The target is a phosphopantetheine-binding protein from Crossiella, or possibly one domain of it. The site is a mostly helical surface where exposed hydrophobic side chains lie among charged ones.

Target sequence: MKHSCDPASVRAAFAAALGRDDFLDEESFFRVGGHSLLAVRVMKSISAAVGARLPVKLLFDHPSVVELSQAIENQLSAAGARP

The starting design is a 94-residue minibinder: SERFDEEEFEIFIELLEVPGAYVGDEDRARELARRLREKLPKEEFREIEDEVDELLEEWRLTQLEDEEERERRRREIARKFERFLERLERIVSS

Computed backbone of the complex, before any changes:
Amino acid sequence: MKHSCDPASVRAAFAAALGRDDFLDEESFFRVGGHSLLAVRVMKSISAAVGARLPVKLLFDHPSVVELSQAIENQLSAAGARP
Amino acid sequence: SERFDEEEFEIFIELLEVPGAYVGDEDRARELARRLREKLPKEEFREIEDEVDELLEEWRLTQLEDEEERERRRREIARKFERFLERLERIVSS
């Protein structure tokens, strides 16, 4: 079963937290103005959207839209997550 | 006194859970966050945030290493996370 979290959803969460949307999907969240409190907000938002608790450390390990969306997909598949 | 409002406190809990996740003990970190709320004004929370940010930057930079060195450095950083949580626990226990 496919999860509903795609790169566009991750990008939207980044943009909301940063207050801007002029960054590349390959750029690190932490290089474009992100910091730990914003990272917590991003991951809380995405976790709510996918209906599963995602560890905040995923953003620290995979800090771009591209990397994070893949890591979330992998996490949800491995955990047997539900929508 | 100078305590977090409800939204700020929820974020504070989630922030402290990050070190907890790296050492495999998120419940410990959540409990610690609640006790720290009673002891720390908002301004001192910034120092905690800065320390978390520094440790997480070290963790991120390990992505540049080969697998063997990455694992070794991550164990070292995990010990730093553990000592960080222990220091905070001493604050709430004193």

All structures and binding effects described here are computed predictions, and none has been measured. Each trial mutates the baseline, meaning the best design so far, and mutations are carried forward only when the variant ranks better.

At the start, the binder's first helix lies against target Leu37, Val40, Val56 and Phe60, with salt bridges to Lys44 and Arg53. Its third helix meets target Phe30, Ser36, Phe60 and Asp61.

Trial 1 makes three charge reversals, E14R, R30E and E49R. Binder Glu14 touches target Val40 and pairs with Lys44 and Arg53, binder Arg30 sits near that same arginine, and binder Glu49 rests on target Leu37. The variant ranks worse and cannot be placed reliably on the target. Any repulsion relieved at position 30 may simply return at position 14.

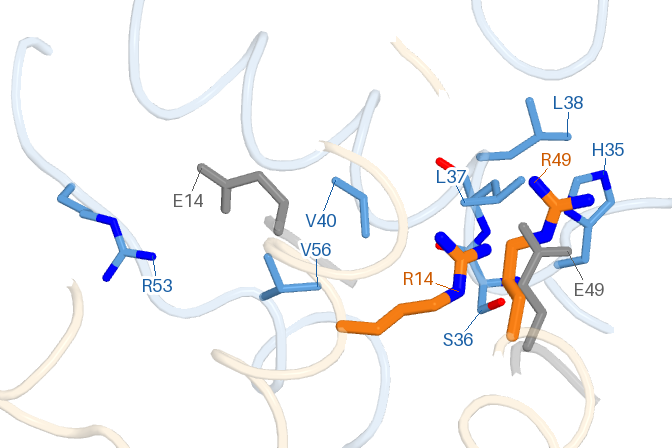
E14R and E49R overlaid on the baseline pose near target Leu37, Val40 and Arg53, with old side chains gray, new ones orange and target residues blue. Throughout, dashed lines are the polar contacts of just the one model drawn; the text follows the consensus of the predictions, so the two can differ.

Trial 2 combines Y22K, E26L and R60K. Binder Tyr22, in a loop, touches target Lys57 and hydrogen-bonds to Asp61. Binder Glu26 has no steady contact, while Arg60 lies against target Phe30 and Phe60. The calculation disfavors the set and yields no dependable pose. One possible cost is a new lysine beside the target's positive Lys57.

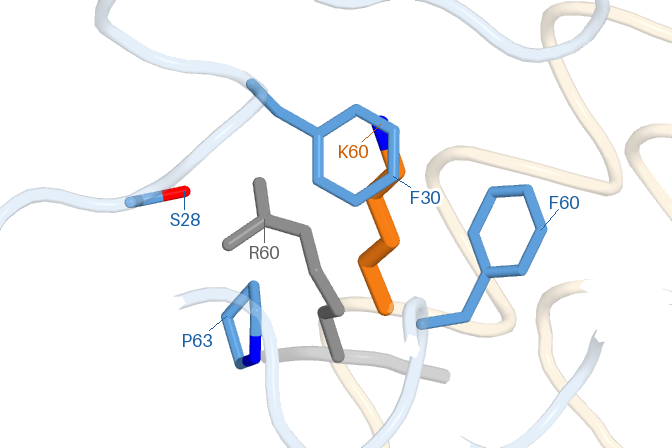
R60K overlaid on the baseline pose near target Phe30 and Phe60.

In trial 3, D53H and Q63K alter the third helix, where Asp53 hydrogen-bonds to target Ser36 and Gln63 to the backbone of target Asp61. The pair is expected to hurt. The binding geometry becomes uncertain, perhaps because hydrogen bonds need a reach and direction that the replacements do not reproduce.

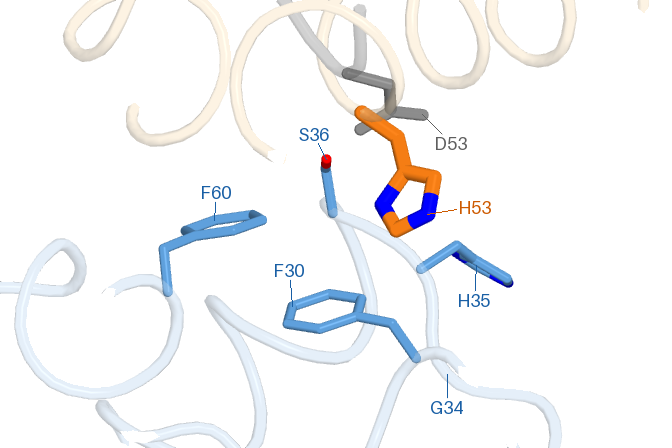
D53H beside target Gly34, His35 and Ser36.

Trial 4 introduces glutamines through E10Q, E14Q and Y22Q. Binder Glu10 only grazes target Lys44, whereas Glu14 has its salt bridges and Tyr22 reaches target Lys57 and Asp61. The variant comes out behind in the prediction. With no trustworthy pose, the loss cannot be assigned to any one mutation.

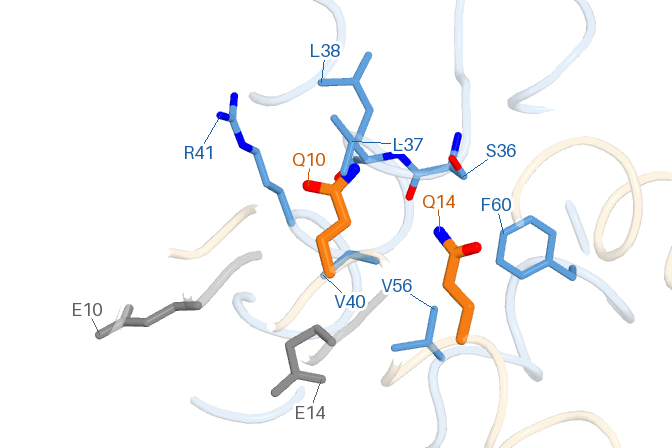
E14Q and E10Q overlaid on the baseline pose near target Leu37, Val40 and Arg41.

Trial 5 applies Y22E, E49Y and R60F, replacing the binder's contacts with target Lys57 and Asp61, with Leu37, and with Phe30 and Phe60, respectively. It ranks worse, and its placement is unresolved. Glutamate near target Asp61 may be repelled, and an added ring helps beside other aromatics only if it has room to fit.

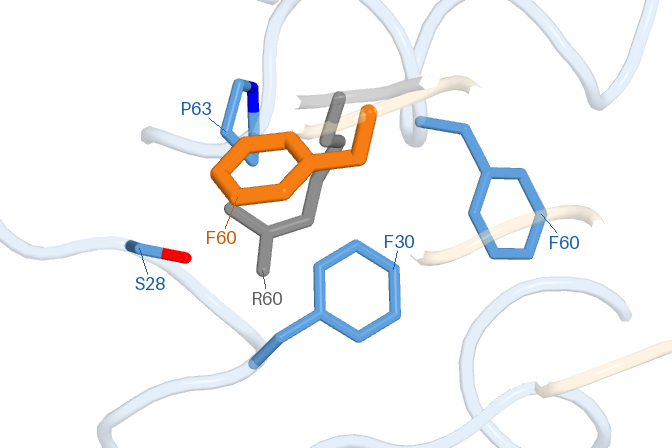
R60F overlaid on the baseline pose near target Phe30, Phe60 and Pro63.

Trial 6 brings L56V, W59F and R74Y. Binder Leu56 sits on target Phe60, while Trp59 and Arg74 engage target Asp61 by a hydrogen bond and a salt bridge. The combination is disfavored, with no clear binding arrangement. Valine's shorter reach and phenylalanine's lack of a hydrogen-bond donor are both plausible costs.

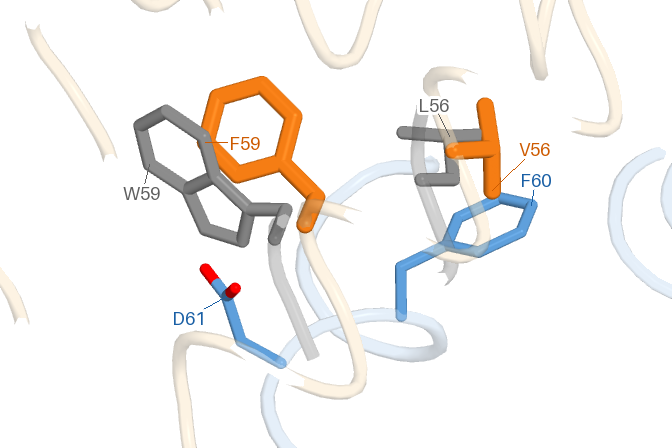
L56V and W59F overlaid on the baseline pose near target Phe60 and Asp61.

In trial 7, Y22N and R74N replace binder side chains that converge on target Asp61 from the loop and the fourth helix. The prediction puts the variant behind and leaves its pose in doubt. Asparagine can donate hydrogen bonds, but may be too short to do so here.

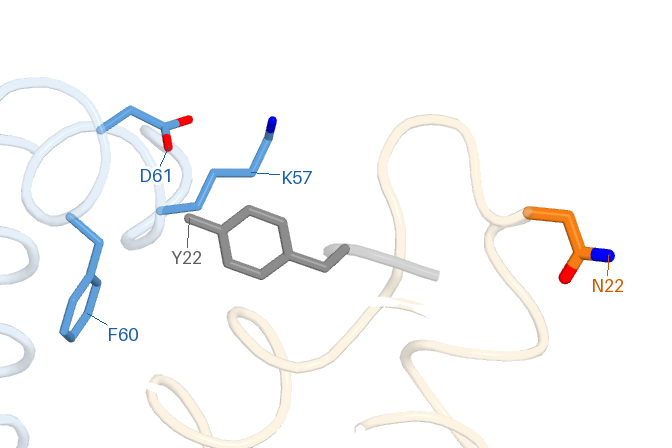
Y22N overlaid on the baseline pose near target Lys57 and Asp61.

Trial 8 tests E17R, V18Y and L56D. Binder Glu17 pairs with target Arg53, Val18 touches target Val56 and Phe60, and Leu56 also meets that phenylalanine. These mutations are expected to hurt, and no reliable complex emerges. Possible liabilities include an arginine facing another arginine and a carboxylate pressed against a nonpolar ring.

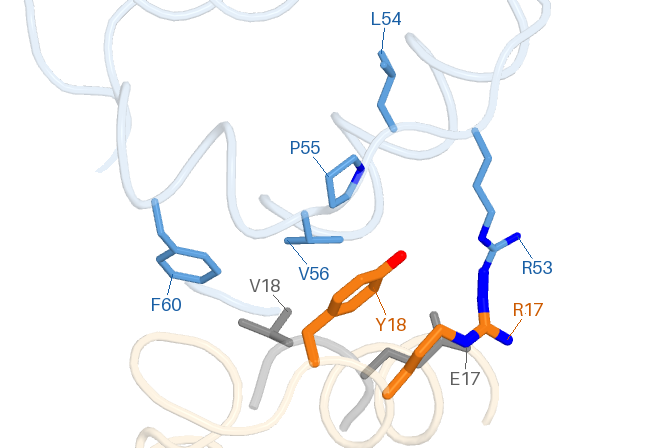
V18Y and E17R near target Arg53, Val56 and Phe60.

Trial 9 joins E14Y, Y22N and R60I, changing the glutamate beside target Lys44 and Arg53, the tyrosine beside target Asp61, and the arginine on the target's phenylalanines. The result ranks worse. Its pose is too uncertain for contacts to explain why, and the starting design remains the baseline.

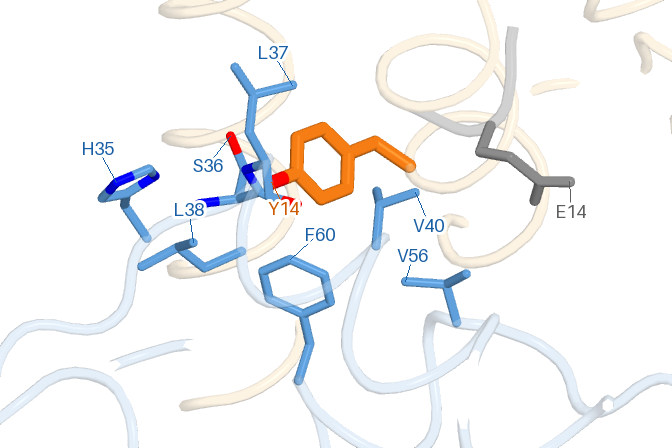
E14Y overlaid on the baseline pose near target Leu37, Val40 and Val56.

Trial 10 pairs I11S with E49L. Binder Ile11 lies against target Leu37 and Arg41, and Glu49 touches the same leucine. The calculation favors this variant, so both mutations enter the baseline. Ser11 now sits against target Val40, while Leu49 has no lasting contact. Binder Leu15 gains target Phe60, as Val18 loses target Val56 and Tyr22 loses its packing against target Lys57. A smaller residue at position 11 may let the first helix settle differently, though neither mutation is tested alone.

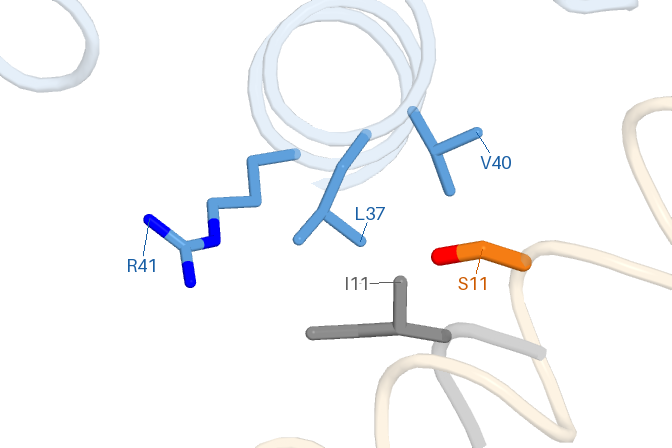
I11S beside target Leu37, Val40 and Arg41.

Trial 11 adds V18T and R34I to this baseline, in which Val18 touches target Phe60 and binder Arg34 has no regular partner on the target. The variant comes out behind, without a well-defined pose. Threonine resembles valine in shape, but its hydroxyl may suit the aromatic neighbor less than a methyl group does.

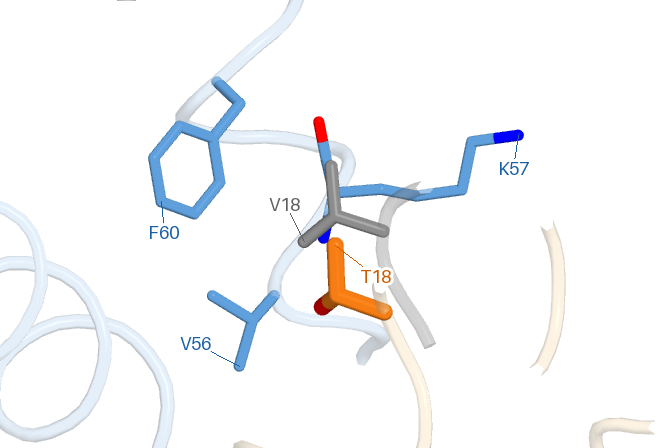
V18T near target Val56, Lys57 and Phe60.

In trial 12, D53P and R60T replace the aspartate bonded to target Ser36 and the arginine lying on target Phe30 and Phe60. The pair is disfavored and gives no credible placement. Proline is a reasonable suspect, since it removes the hydrogen-bonding carboxylate and tends to disrupt a helix.

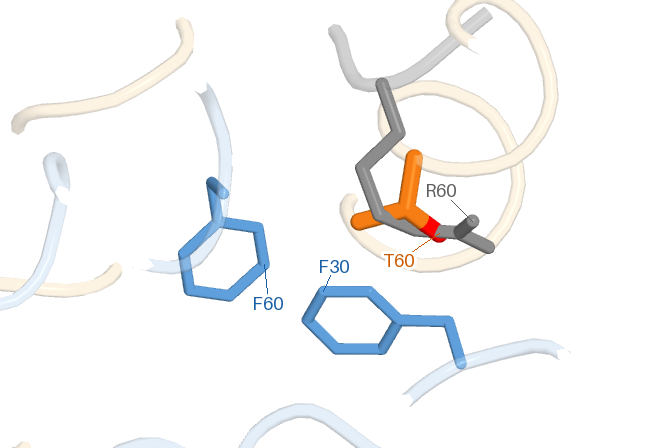
R60T beside target Phe30 and Phe60.

Trial 13 makes E10A, L15M and L56Y. Binder Glu10 brushes target Lys44, Leu15 spans target Ser36, Val40 and Phe60, and Leu56 adjoins that same ring. This variant ranks far worse. No dependable pose is available, but swapping both central leucines, one for a flexible chain and one for a bulky ring, could spoil the fit around target Phe60.

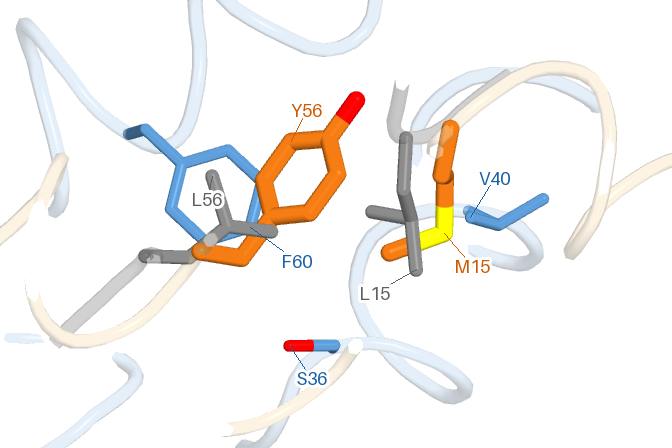
L15M and L56Y near target Ser36, Val40 and Phe60.

Trial 14 combines V18A, at the valine touching target Phe60, with E26T, at a second-helix position lacking steady contact. The change is expected to hurt, and the binder's position is left unsettled. Alanine, like threonine earlier, offers less nonpolar surface than valine, which may matter here.

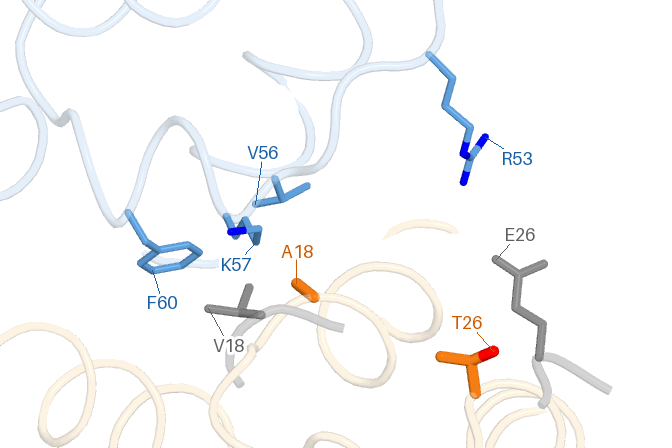
V18A and E26T with target Arg53, Val56, Lys57 and Phe60.

Trial 15 tries S11N, E26Y and R60N. Binder Ser11 meets target Val40, Glu26 still has no stable partner, and Arg60 covers target Phe30 and Phe60. The calculation disfavors the set and finds no firm arrangement. Asparagine may crowd the place where serine fits, although the other mutations could equally be responsible.

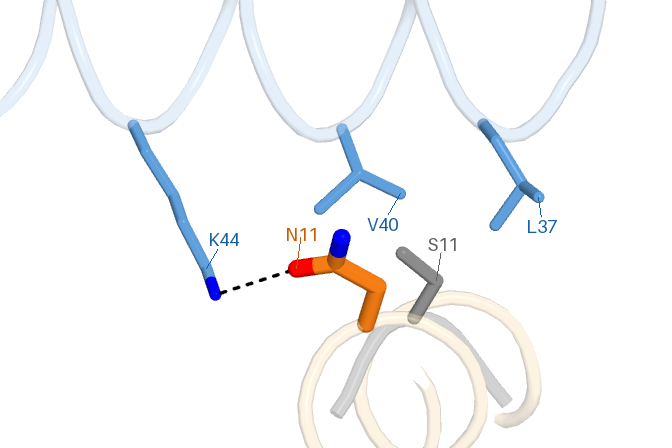
S11N near target Leu37, Val40 and Lys44.

Trial 16 introduces E14Q, R60A and L64E. In the current baseline, Glu14 touches only target Val40, Arg60 rests on target Phe30 and Phe60, and Leu64 makes no consistent contact. The variant ranks far better, and all three mutations are carried forward.

Ala60 keeps contact with both phenylalanines, Glu64 forms a salt bridge with target Arg31, and Gln14 only skims target Val40 and Val56. Elsewhere, binder Glu57 reaches target Phe30, Leu61 meets target Arg31, and the backbone of Val18 hydrogen-bonds to target Lys57. A plausible reading is that alanine lets the third helix approach more closely while the salt bridge secures its end. That fits the poorer showing of every larger replacement tried at position 60, though none was isolated. E14Q also appeared in trial 4, a reminder that a losing combination need not condemn each member.

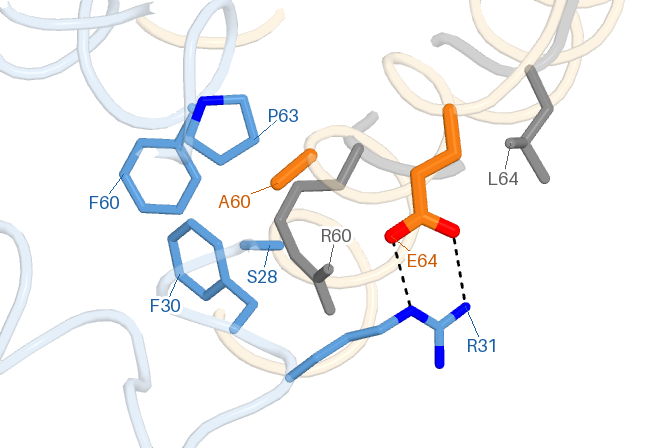
R60A and L64E near target Phe30, Arg31 and Phe60.

Trial 17 applies E47K, E57H and R74Q. Binder Glu47 has no steady target contact, Glu57 touches target Phe30, and Arg74 forms a salt bridge with target Asp61. The variant comes out ahead in the prediction and becomes the baseline. His57 stays against target Phe30 and adds a hydrogen bond to its backbone, while neither Lys47 nor Gln74 engages the target consistently. Binder Gln63 gains packing and a hydrogen bond with target Asp61. Together, the new interactions may more than repay the lost salt bridge.

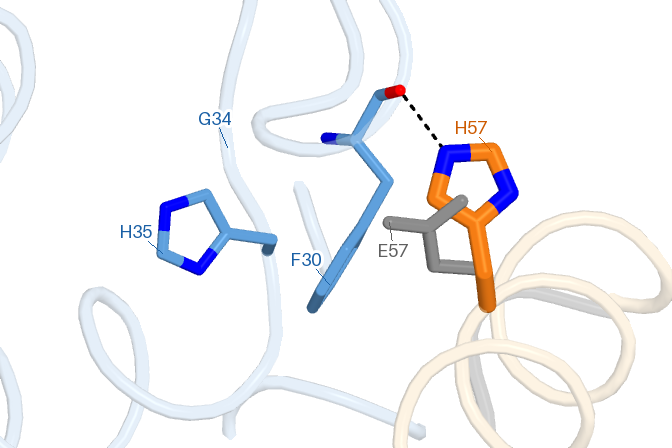
E57H beside target Phe30, Gly34 and His35.

Trial 18 places tryptophans through H57W and A60W, replacing the histidine bonded to target Phe30 and the alanine against target Phe30 and Phe60. It ranks far worse. Trp57 still touches target Phe30 but lacks the hydrogen bond, and Trp60 contacts target Ser28, Phe30 and Arg31 while leaving Phe60. Despite a new hydrogen bond to that serine, the binder loses Val18's bond to target Lys57, Leu61's contact with target Arg31 and Gln63's with target Pro63. Such scattered losses suggest that the large rings wedge the surfaces apart.

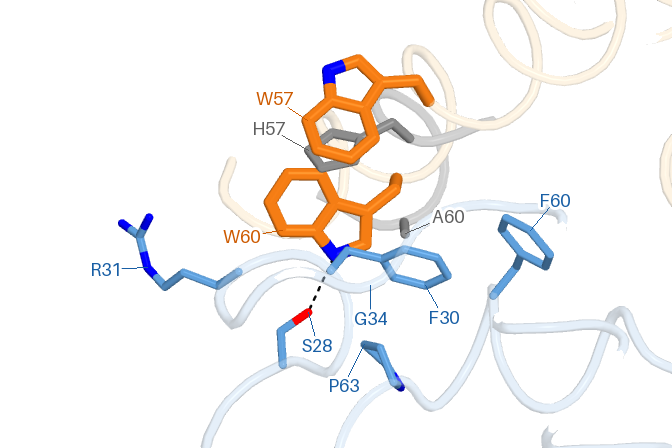
A60W and H57W near target Ser28, Phe30, Arg31 and Phe60.

Trial 19 makes V18T and Q63T. Binder Val18 touches target Lys57 and Phe60, with a backbone hydrogen bond to the lysine. Binder Gln63 lies against target Asp61 and Pro63 and hydrogen-bonds to the aspartate. The calculation disfavors the pair. Both threonines keep the packing partners, but the hydrogen bonds disappear. Threonine is probably too short at position 63, while the loss of a backbone bond at position 18 suggests a local shift.

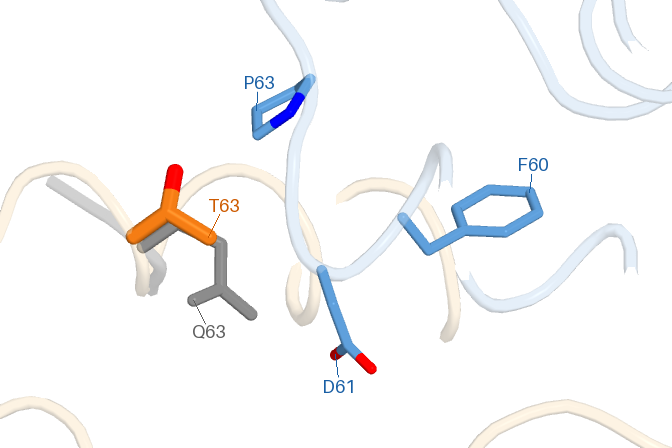
Q63T near target Phe60, Asp61 and Pro63.

The best design overall is the one from trial 17, which ranks far better than the start. It carries I11S, E14Q, E47K, E49L, E57H, R60A, L64E and R74Q, and its interface is predicted with confidence.

Final sequence: SERFDEEEFESFIQLLEVPGAYVGDEDRARELARRLREKLPKEEFRKILDEVDELLHEWALTQEEDEEERERRQREIARKFERFLERLERIVSS

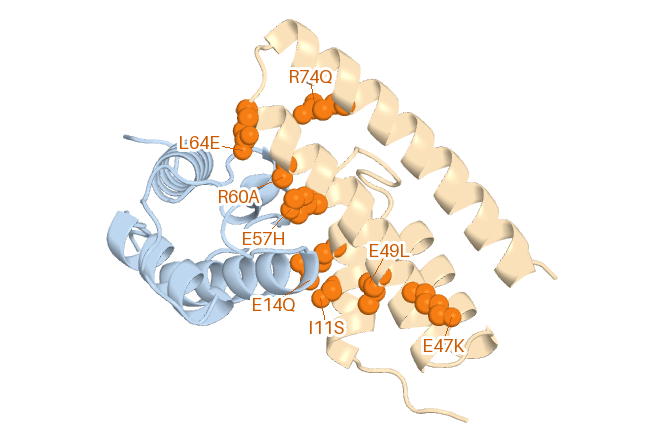
The final complex, with the target pale blue, the binder pale orange and side chains that differ from the start as orange spheres.

Against this target, the predictions favor a binder whose first and third helices fit closely around target Phe60. Binder Leu15, Val18, Leu56 and Trp59 supply the nonpolar surface, and a small residue, alanine, at binder position 60 meets both that ring and target Phe30. Another small residue, serine at binder position 11, suits the approach to target Val40.

Around this center, the favored design uses polar side chains of suitable reach. Asp53 hydrogen-bonds to target Ser36, His57 to the backbone of target Phe30, and Trp59 and Gln63 to target Asp61. At the edges, binder Glu7 and Glu64 pair with target Arg41 and Arg31, respectively. The original salt bridges from binder positions 14 and 74 appear dispensable in this setting.

The predictions disfavor variants that put tryptophans at binder positions 57 and 60, replace the central leucines, make Val18 smaller, bulkier or more polar, or give up the hydrogen-bonding residues at binder positions 53, 59 and 63. Because the mutations come in groups, these preferences are inferences, but together they favor a compact nonpolar center bordered by hydrogen bonds and complementary charges.